# Substitutions in a minibinder against a Kocuria HutD-family protein

Target, a HutD-family protein from Kocuria: MPVTRAGGRTVRRIAAGPDGAWLLSLLDLERPGTLPAAAGAERVLTVVDGELLVLGTGGREQALERHRPFRGPADEPVDVALPTGPVRALEVLAPREAVRAHVVVLELSPKRPHPVFADQLAVLLSGRAVLTAGGAAEQSTETAPGETTARTTGRTTEDVGVLDTVRGGEPDAPELTGRGFLAVVSLDPPVQD

Starting binder: NFYASLEDMDGDDSLTAPIATNYQIFSADMEVDDSEEDEELQRELRARFRELYRDIQKAVREEDEEKLKEAIEALREWVKENPGKVKFTIN

Computed backbone of the complex, before any changes:
Amino acid sequence: MPVTRAGGRTVRRIAAGPDGAWLLSLLDLERPGTLPAAAGAERVLTVVDGELLVLGTGGREQALERHRPFRGPADEPVDVALPTGPVRALEVLAPREAVRAHVVVLELSPKRPHPVFADQLAVLLSGRAVLTAGGAAEQSTETAPGETTARTTGRTTEDVGVLDTVRGGEPDAPELTGRGFLAVVSLDPPVQD
Amino acid sequence: NFYASLEDMDGDDSLTAPIATNYQIFSADMEVDDSEEDEELQRELRARFRELYRDIQKAVREEDEEKLKEAIEALREWVKENPGKVKFTIN
């Protein structure tokens, strides 16, 4: 994915929606600076590594703690202060008329699968995870009469590493198990009047 | 931690506010009775739970209290329709 560097900010594009309906990026913020404006958009920003990020707009400040998402307008440039040093942040930019983005950070469980639905995608922030997909809907496995019985039946599993992205699905949503933290990005219909 | 059983909370809105305020740490567990050996029924129960969980998640994201009440009521009815087969826990 494209990488952009500007001063102490490195931007890596993780995913994008059709026709720019939303952009998901990873920001490495090494020095104080600014986040550029994106007119008509909202920004959901989540610290994923490091401890604290402070956003400033028009004399107002907003502190962002690790794993606590913050939604705000992106119409104006936003000052960035780094009182605890460098941070890494997950950024979702979405035009207000395209989608309403929401982020939740949760801790994975080795025992309880977490589904990723069709209107969502998930990013592993730390640890390790296993993706299970193709339950009953992915594979209708019936050994045909007269065939050898060596065919594999059941679900598909795949290792998921840090910063890998899982797209959700329907009707059988892929599921994640593991240890670590997962960011779940929901991309809802835009807010209506 | 918040733990609740829906079977004993008939007609009560007691879960709406805790779920709305704790969405970011919200998790829900489904426990199927271990004696249930019908694999097709287990798949159906799990599939239905995922739909209900999705509806609750969406209502919370939308900050739509009426939708949240409806989604919680659907979950309560599902638990009532499957007595002894499922438990729903909010952590």

All structures and binding effects here are computed predictions, not measurements.

## 1. Arg50Pro

Binder Arg50, in helix 2, forms salt bridges with target Asp172 and Glu175. In predicted binding, Arg50Pro makes the binder far inferior to the starting design, which remains the reference. The variant cannot be placed reliably on the target. Proline removes the charge and probably disrupts the helix.

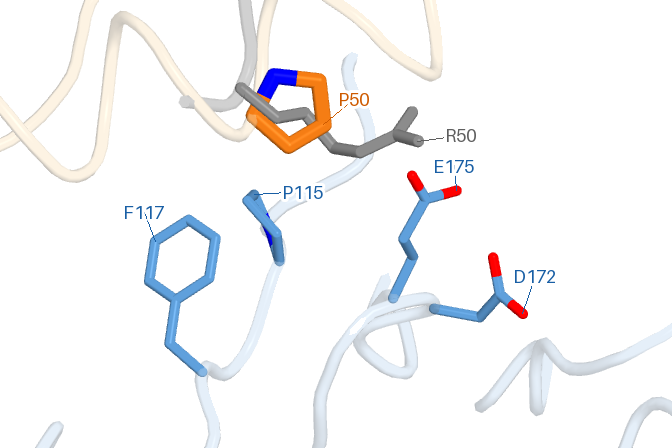
Arg50Pro, with the old side chain gray, the new one orange, and target Pro115, Phe117, Asp172 and Glu175 blue. The close-ups each come from a single predicted structure, whose polar contacts are dashed; the discussion ignores those that don't recur across predictions.

## 2. Glu73Lys, Phe88Ile

The binder is altered at Glu73 (helix 3) and Phe88 (strand 2), neither in sustained contact with the target. Its predicted grip is thereby tightened, and this variant becomes the reference. The new residues also stay off the interface, while binder Arg61 gains a backbone hydrogen bond to target His102. Any benefit is probably indirect.

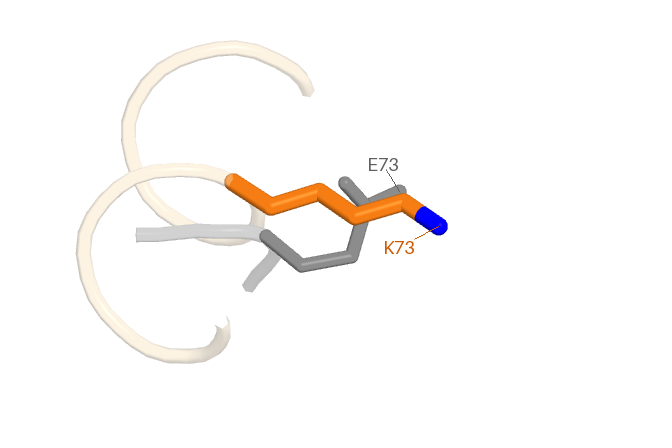
Glu73Lys, with no target residue close enough to draw.

## 3. Asp29Ala, Arg54Ala

Binder Asp29 (strand 1) pairs with target Arg112, while Arg54 (helix 2) rests on target Phe117 and pairs with Glu170. With both cut to alanine, the binder is expected to end up binding far worse. No dependable complex emerges, plausibly because these salt bridges help orient the binder.

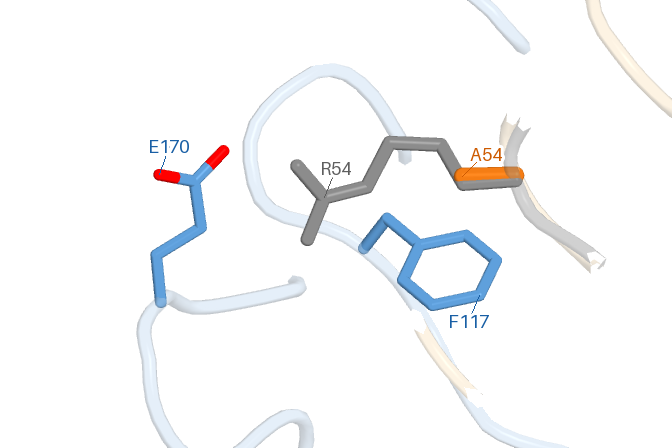
Arg54Ala beside target Phe117 and Glu170.

## 4. Arg54His, Arg61Tyr, Thr89Trp

Binder Arg61 (helix 2) hydrogen-bonds to target His102 and Ser186 and forms salt bridges with Asp119 and Asp188. Arg54 meets target Phe117 and Glu170, and Thr89 (strand 2) grazes target Arg112. In terms of computed binding, the substitutions make the binder far inferior to the reference. Its placement is uncertain. Losing the arginines' charges may matter, but no substitution is isolated.

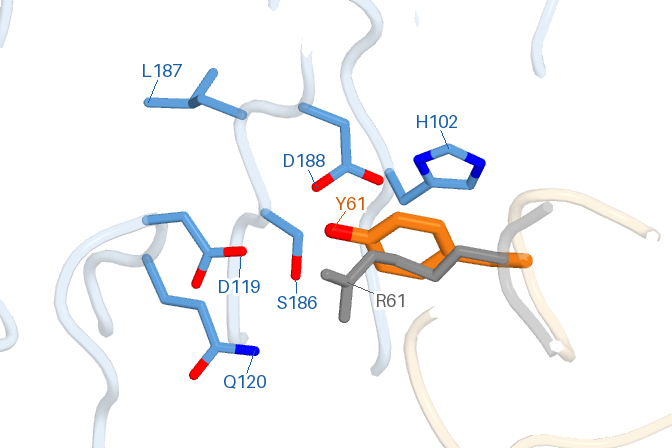
Arg61Tyr, overlaid on the reference pose, near target His102, Asp119, Ser186 and Asp188.

## 5. Ile25Lys, Ser27Glu, Lys58Arg

The binder changes at Ser27 (strand 1), which lies against target Arg112, and at Ile25 (loop) and Lys58 (helix 2), which lack lasting contacts. Its modelled grip stays about as it was, and the reference stands. Glu27 meets target Arg112 without a salt bridge, Lys25 brushes the same residue, and Arg58 skims target Asp188 and Pro189. Contact gained with target Leu106 may offset losses at Val104 and His102.

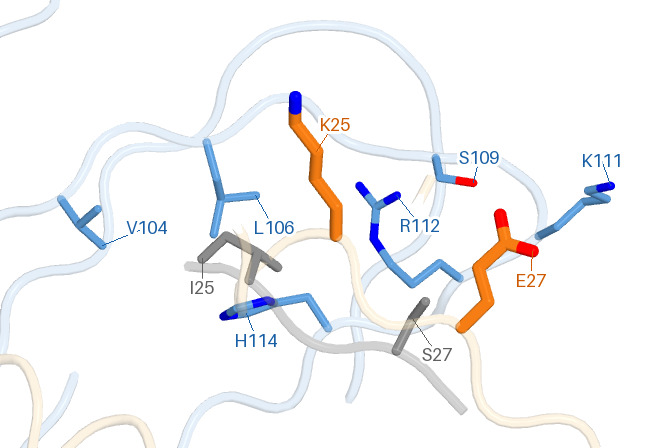
Ser27Glu and Ile25Lys near target Val104, Leu106 and Arg112.

## 6. Ser27Ala, Arg54Ala, Arg61Val

Binder Ser27 touches target Arg112, while Arg54 pairs with target Glu170, and Arg61 with target Asp119 and Asp188. As for these substitutions, the binder ends up with far worse predicted binding. No trustworthy arrangement is found, possibly because alanine and valine cannot complement those acidic residues.

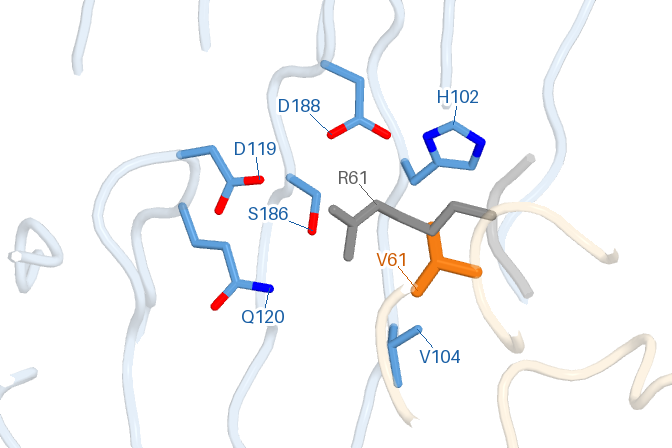
Arg61Val, overlaid on the reference pose, near target His102, Asp119, Ser186 and Asp188.

## 7. Tyr53Leu, Arg54Glu

Binder Tyr53 (helix 2) lies across target His114, Pro115 and Phe117, and Arg54 reaches target Phe117 and Glu170. For binding the target, the pair is predicted to make the binder far inferior to the reference. The complex is unresolved. Leucine lacks the flat ring that seems to suit this patch, and glutamate may repel Glu170.

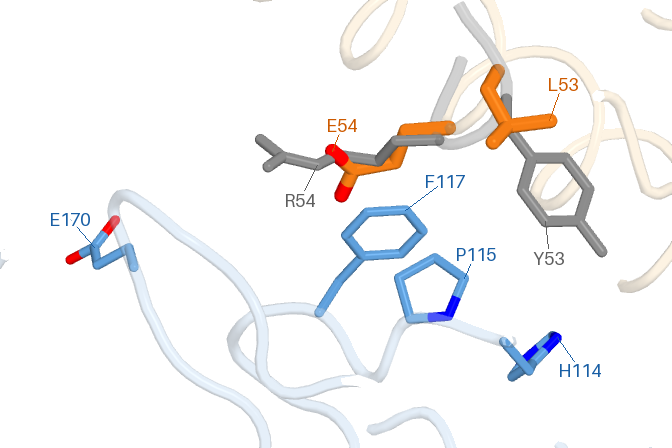
Tyr53Leu and Arg54Glu facing target His114, Pro115, Phe117 and Glu170.

## 8. Arg50Tyr

The binder is altered by Arg50Tyr, replacing the partner of target Asp172 and Glu175. Its computed grip is thereby tightened, and the variant becomes the reference.

Tyr50 settles against target Pro115, Phe117 and Glu175, hydrogen-bonding to the last. Binder Tyr53 gains a hydrogen bond to target His114, while binder Tyr23 leaves target Val104. Ring packing and a polar hydroxyl apparently outweigh the lost salt bridges. This suggests that proline's cost here was more than lost charge.

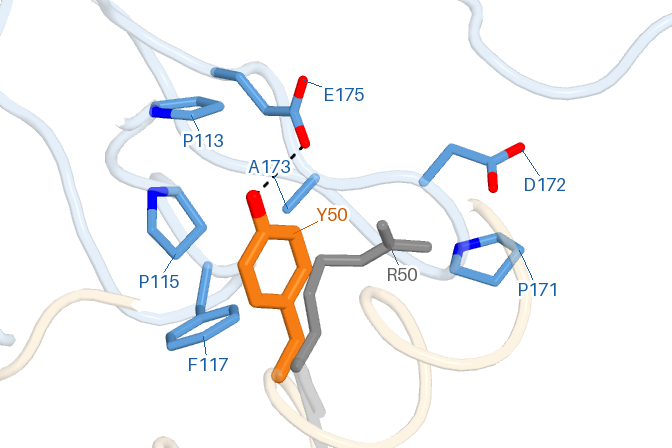
Arg50Tyr beside target Pro115, Phe117, Asp172 and Glu175.

## 9. Arg54Glu

In this reference, binder Arg54 leans on target Phe117. With Arg54Glu, the binder is expected to end up binding worse. Glu54 still meets Phe117 but brings a negative charge near target Glu170, making repulsion a likely cause. Binder Glu31 and Arg46 also lose their packing against target Arg112 and Pro113, respectively, and binder Tyr53 loses its hydrogen bond.

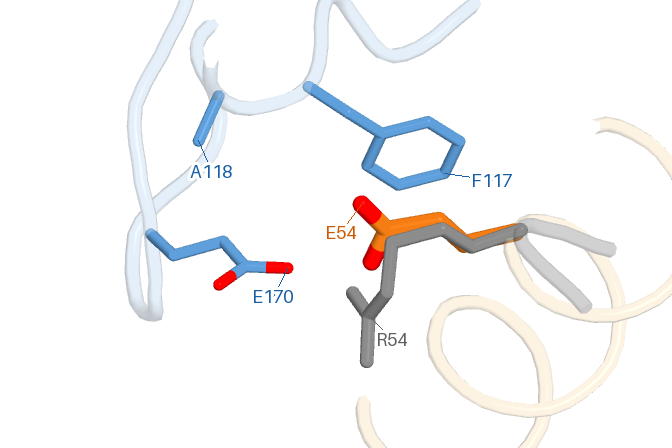
Arg54Glu near target Phe117, Ala118 and Glu170.

## 10. Glu39Leu, Arg54Glu

Binder Glu39 (helix 2) has no regular target partner, while Arg54 contacts target Phe117. In modelled binding, these substitutions leave the binder far inferior to the reference. No reliable binding mode appears. Charge repulsion may recur, but contacts do not explain the larger drop with Glu39Leu added.

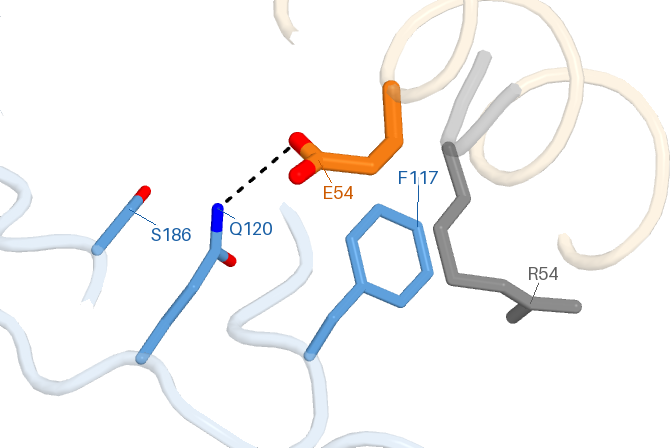
Arg54Glu with target Phe117, Gln120 and Ser186.

## 11. Arg43Pro, Arg46Lys, Tyr53Arg

The binder changes along helix 2, where Arg43 grazes target Thr153, Arg46 rests on target Pro113, and Tyr53 covers target His114, Pro115 and Phe117. Its predicted grip is greatly loosened.

Arg53 retains only Pro115, and Pro43 makes no lasting contact. Lys46 pairs with target Glu175 but nears the like-charged Arg155, and binder Asp29 loses packing against target Arg112. Lost aromatic contact and a proline-strained helix could both contribute.

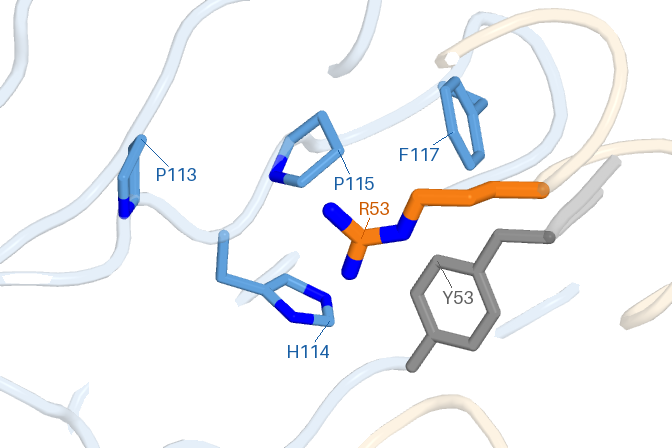
Tyr53Arg beside target Pro113, His114, Pro115 and Phe117.

## 12. Ile25Trp, Ser27Asp, Asp29Glu

Binder Ile25 now skims target Val104, Ser27 sits against target Leu106, and Asp29 pairs with target Arg112. As for this set, the binder ends up with worse computed binding. Trp25 presses on Val104, Asp27 only brushes Arg112, and Glu29 keeps the salt bridge. The binder shifts, perhaps to accommodate tryptophan, losing its Glu31 and Arg46 packing and Tyr53 hydrogen bond.

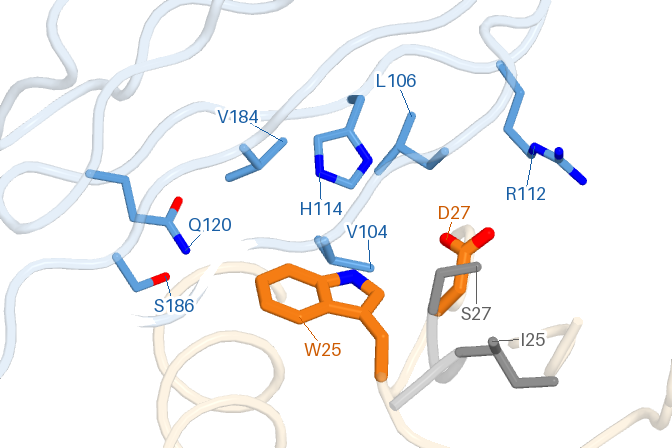
Ile25Trp and Ser27Asp near target Val104, Leu106 and Arg112, with the old binder overlaid on the new pose.

## 13. Glu65Lys, Ile72Leu, Trp78Phe

These residues of binder helix 3 make no persistent target contact. In predicted binding, the substitutions make the binder superior to the reference, and all are carried forward. The replacements do not engage the target either, so contacts leave the gain unexplained.

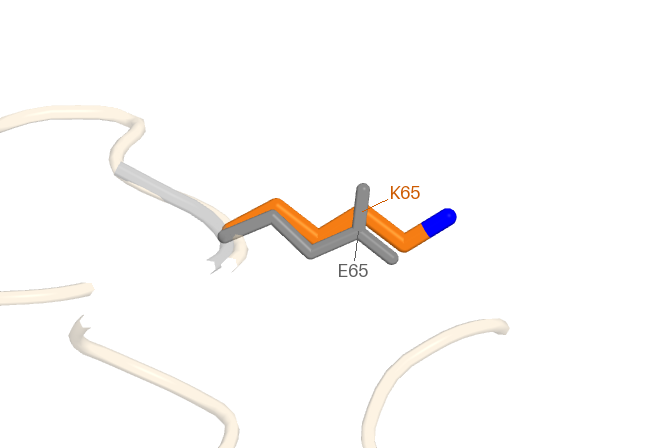
Glu65Lys, with no target residue within drawing range.

## 14. Phe26Gln, Ala28Gly, Arg54Ala

The binder is altered at Phe26 (loop) and Ala28 (strand 1), lightly touching target Val104 and His114 respectively, and at Arg54, against target Phe117. Its expected grip is thereby much loosened. Ala54 still meets Phe117, but Gln26 and Gly28 disengage, and the binder shifts, losing its Glu31 and Arg46 packing. A more flexible strand or the missing positive charge may be responsible.

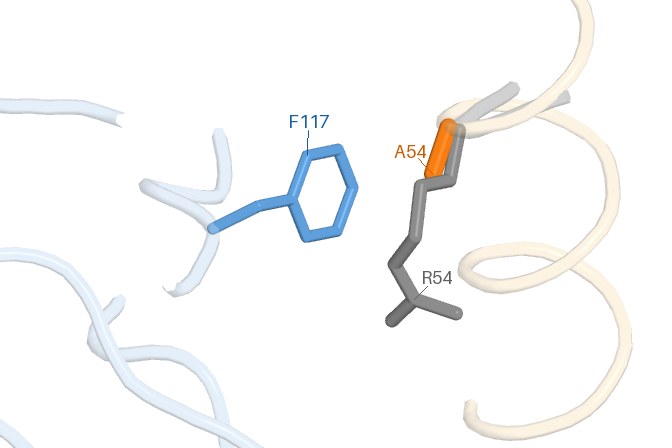
Arg54Ala beside target Phe117.

## 15. Arg43Leu, Arg46Ser

Binder Arg43 now has no consistent target partner, while Arg46 lies on target Pro113. With both replaced, the binder is predicted to end up binding far worse. Its position on the target is unsettled. Serine may be too short to reach Pro113, and the reduced positive charge could also matter.

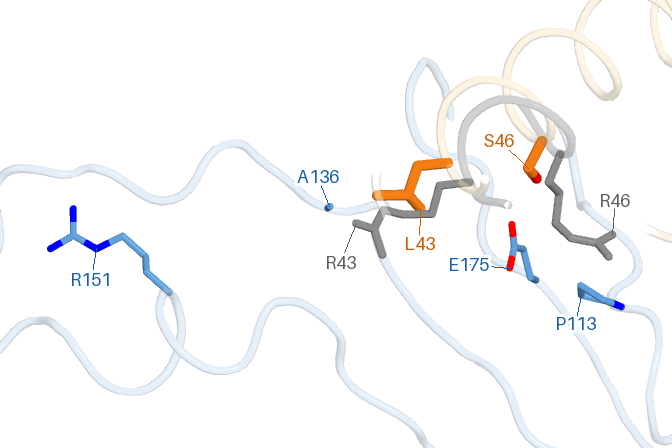
Arg46Ser and Arg43Leu near target Pro113, Ala136, Arg151 and Glu175.

## 16. Ala20Leu, Val32Ile, Asp33Asn

Binder Ala20 (helix 1), Val32 (strand 1) and Asp33 (loop) lack sustained target contacts. In terms of computed binding, the substitutions make the binder superior to the reference, and they are kept. The new residues likewise stay off the interface. A steadier fold is one possible reason, though contacts offer no explanation.

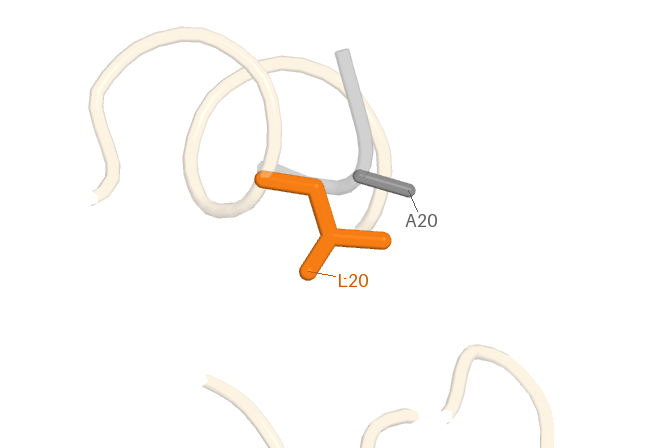
Ala20Leu, with no target residue near enough to show.

## The final design and what the predictions favor

Variant 16 is the best overall, with far better predicted binding than the start. It carries Ala20Leu, Val32Ile, Asp33Asn, Arg50Tyr, Glu65Lys, Ile72Leu, Glu73Lys, Trp78Phe and Phe88Ile.

Final binder: NFYASLEDMDGDDSLTAPILTNYQIFSADMEINDSEEDEELQRELRARFYELYRDIQKAVREEDKEKLKEALKALREFVKENPGKVKITIN

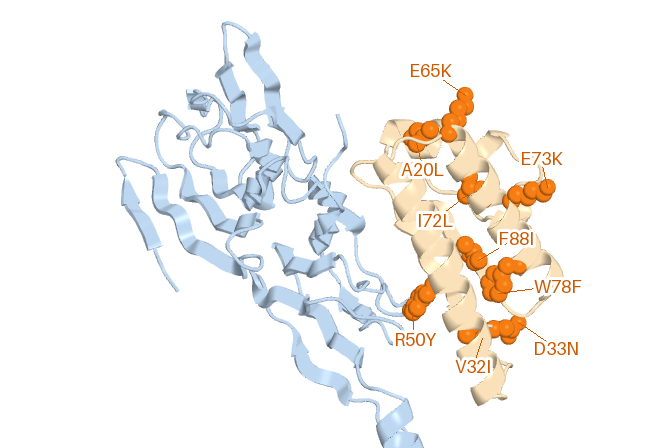
The final complex, with the target pale blue, the binder pale orange, and side chains that differ from the start as orange spheres.

The predictions favor a binder helix 2 with aromatic rings flanked by long, positive side chains. Tyr50 and Tyr53 cover target Pro115 and Phe117, hydrogen-bonding to target Glu175 and His114, respectively. Arg54 pairs with target Glu170, and Arg61 with target Asp119 and Asp188. Arg46 rests on target Pro113, and Gln57 hydrogen-bonds to target Gln120. Only positions 50 and 54 are tested alone, so the other preferences are less certain.

Beside the helix, the favored design offers acidic Asp29 and Glu31 to target Arg112 and Lys111, while its Gln24 bonds backbone to backbone with target Val105. Grouped substitutions away from the interface can also help. The predictions argue against proline in helix 2, negative charge at position 54, and combinations that remove the binder's Tyr53 ring or its arginines at 46, 54 and 61.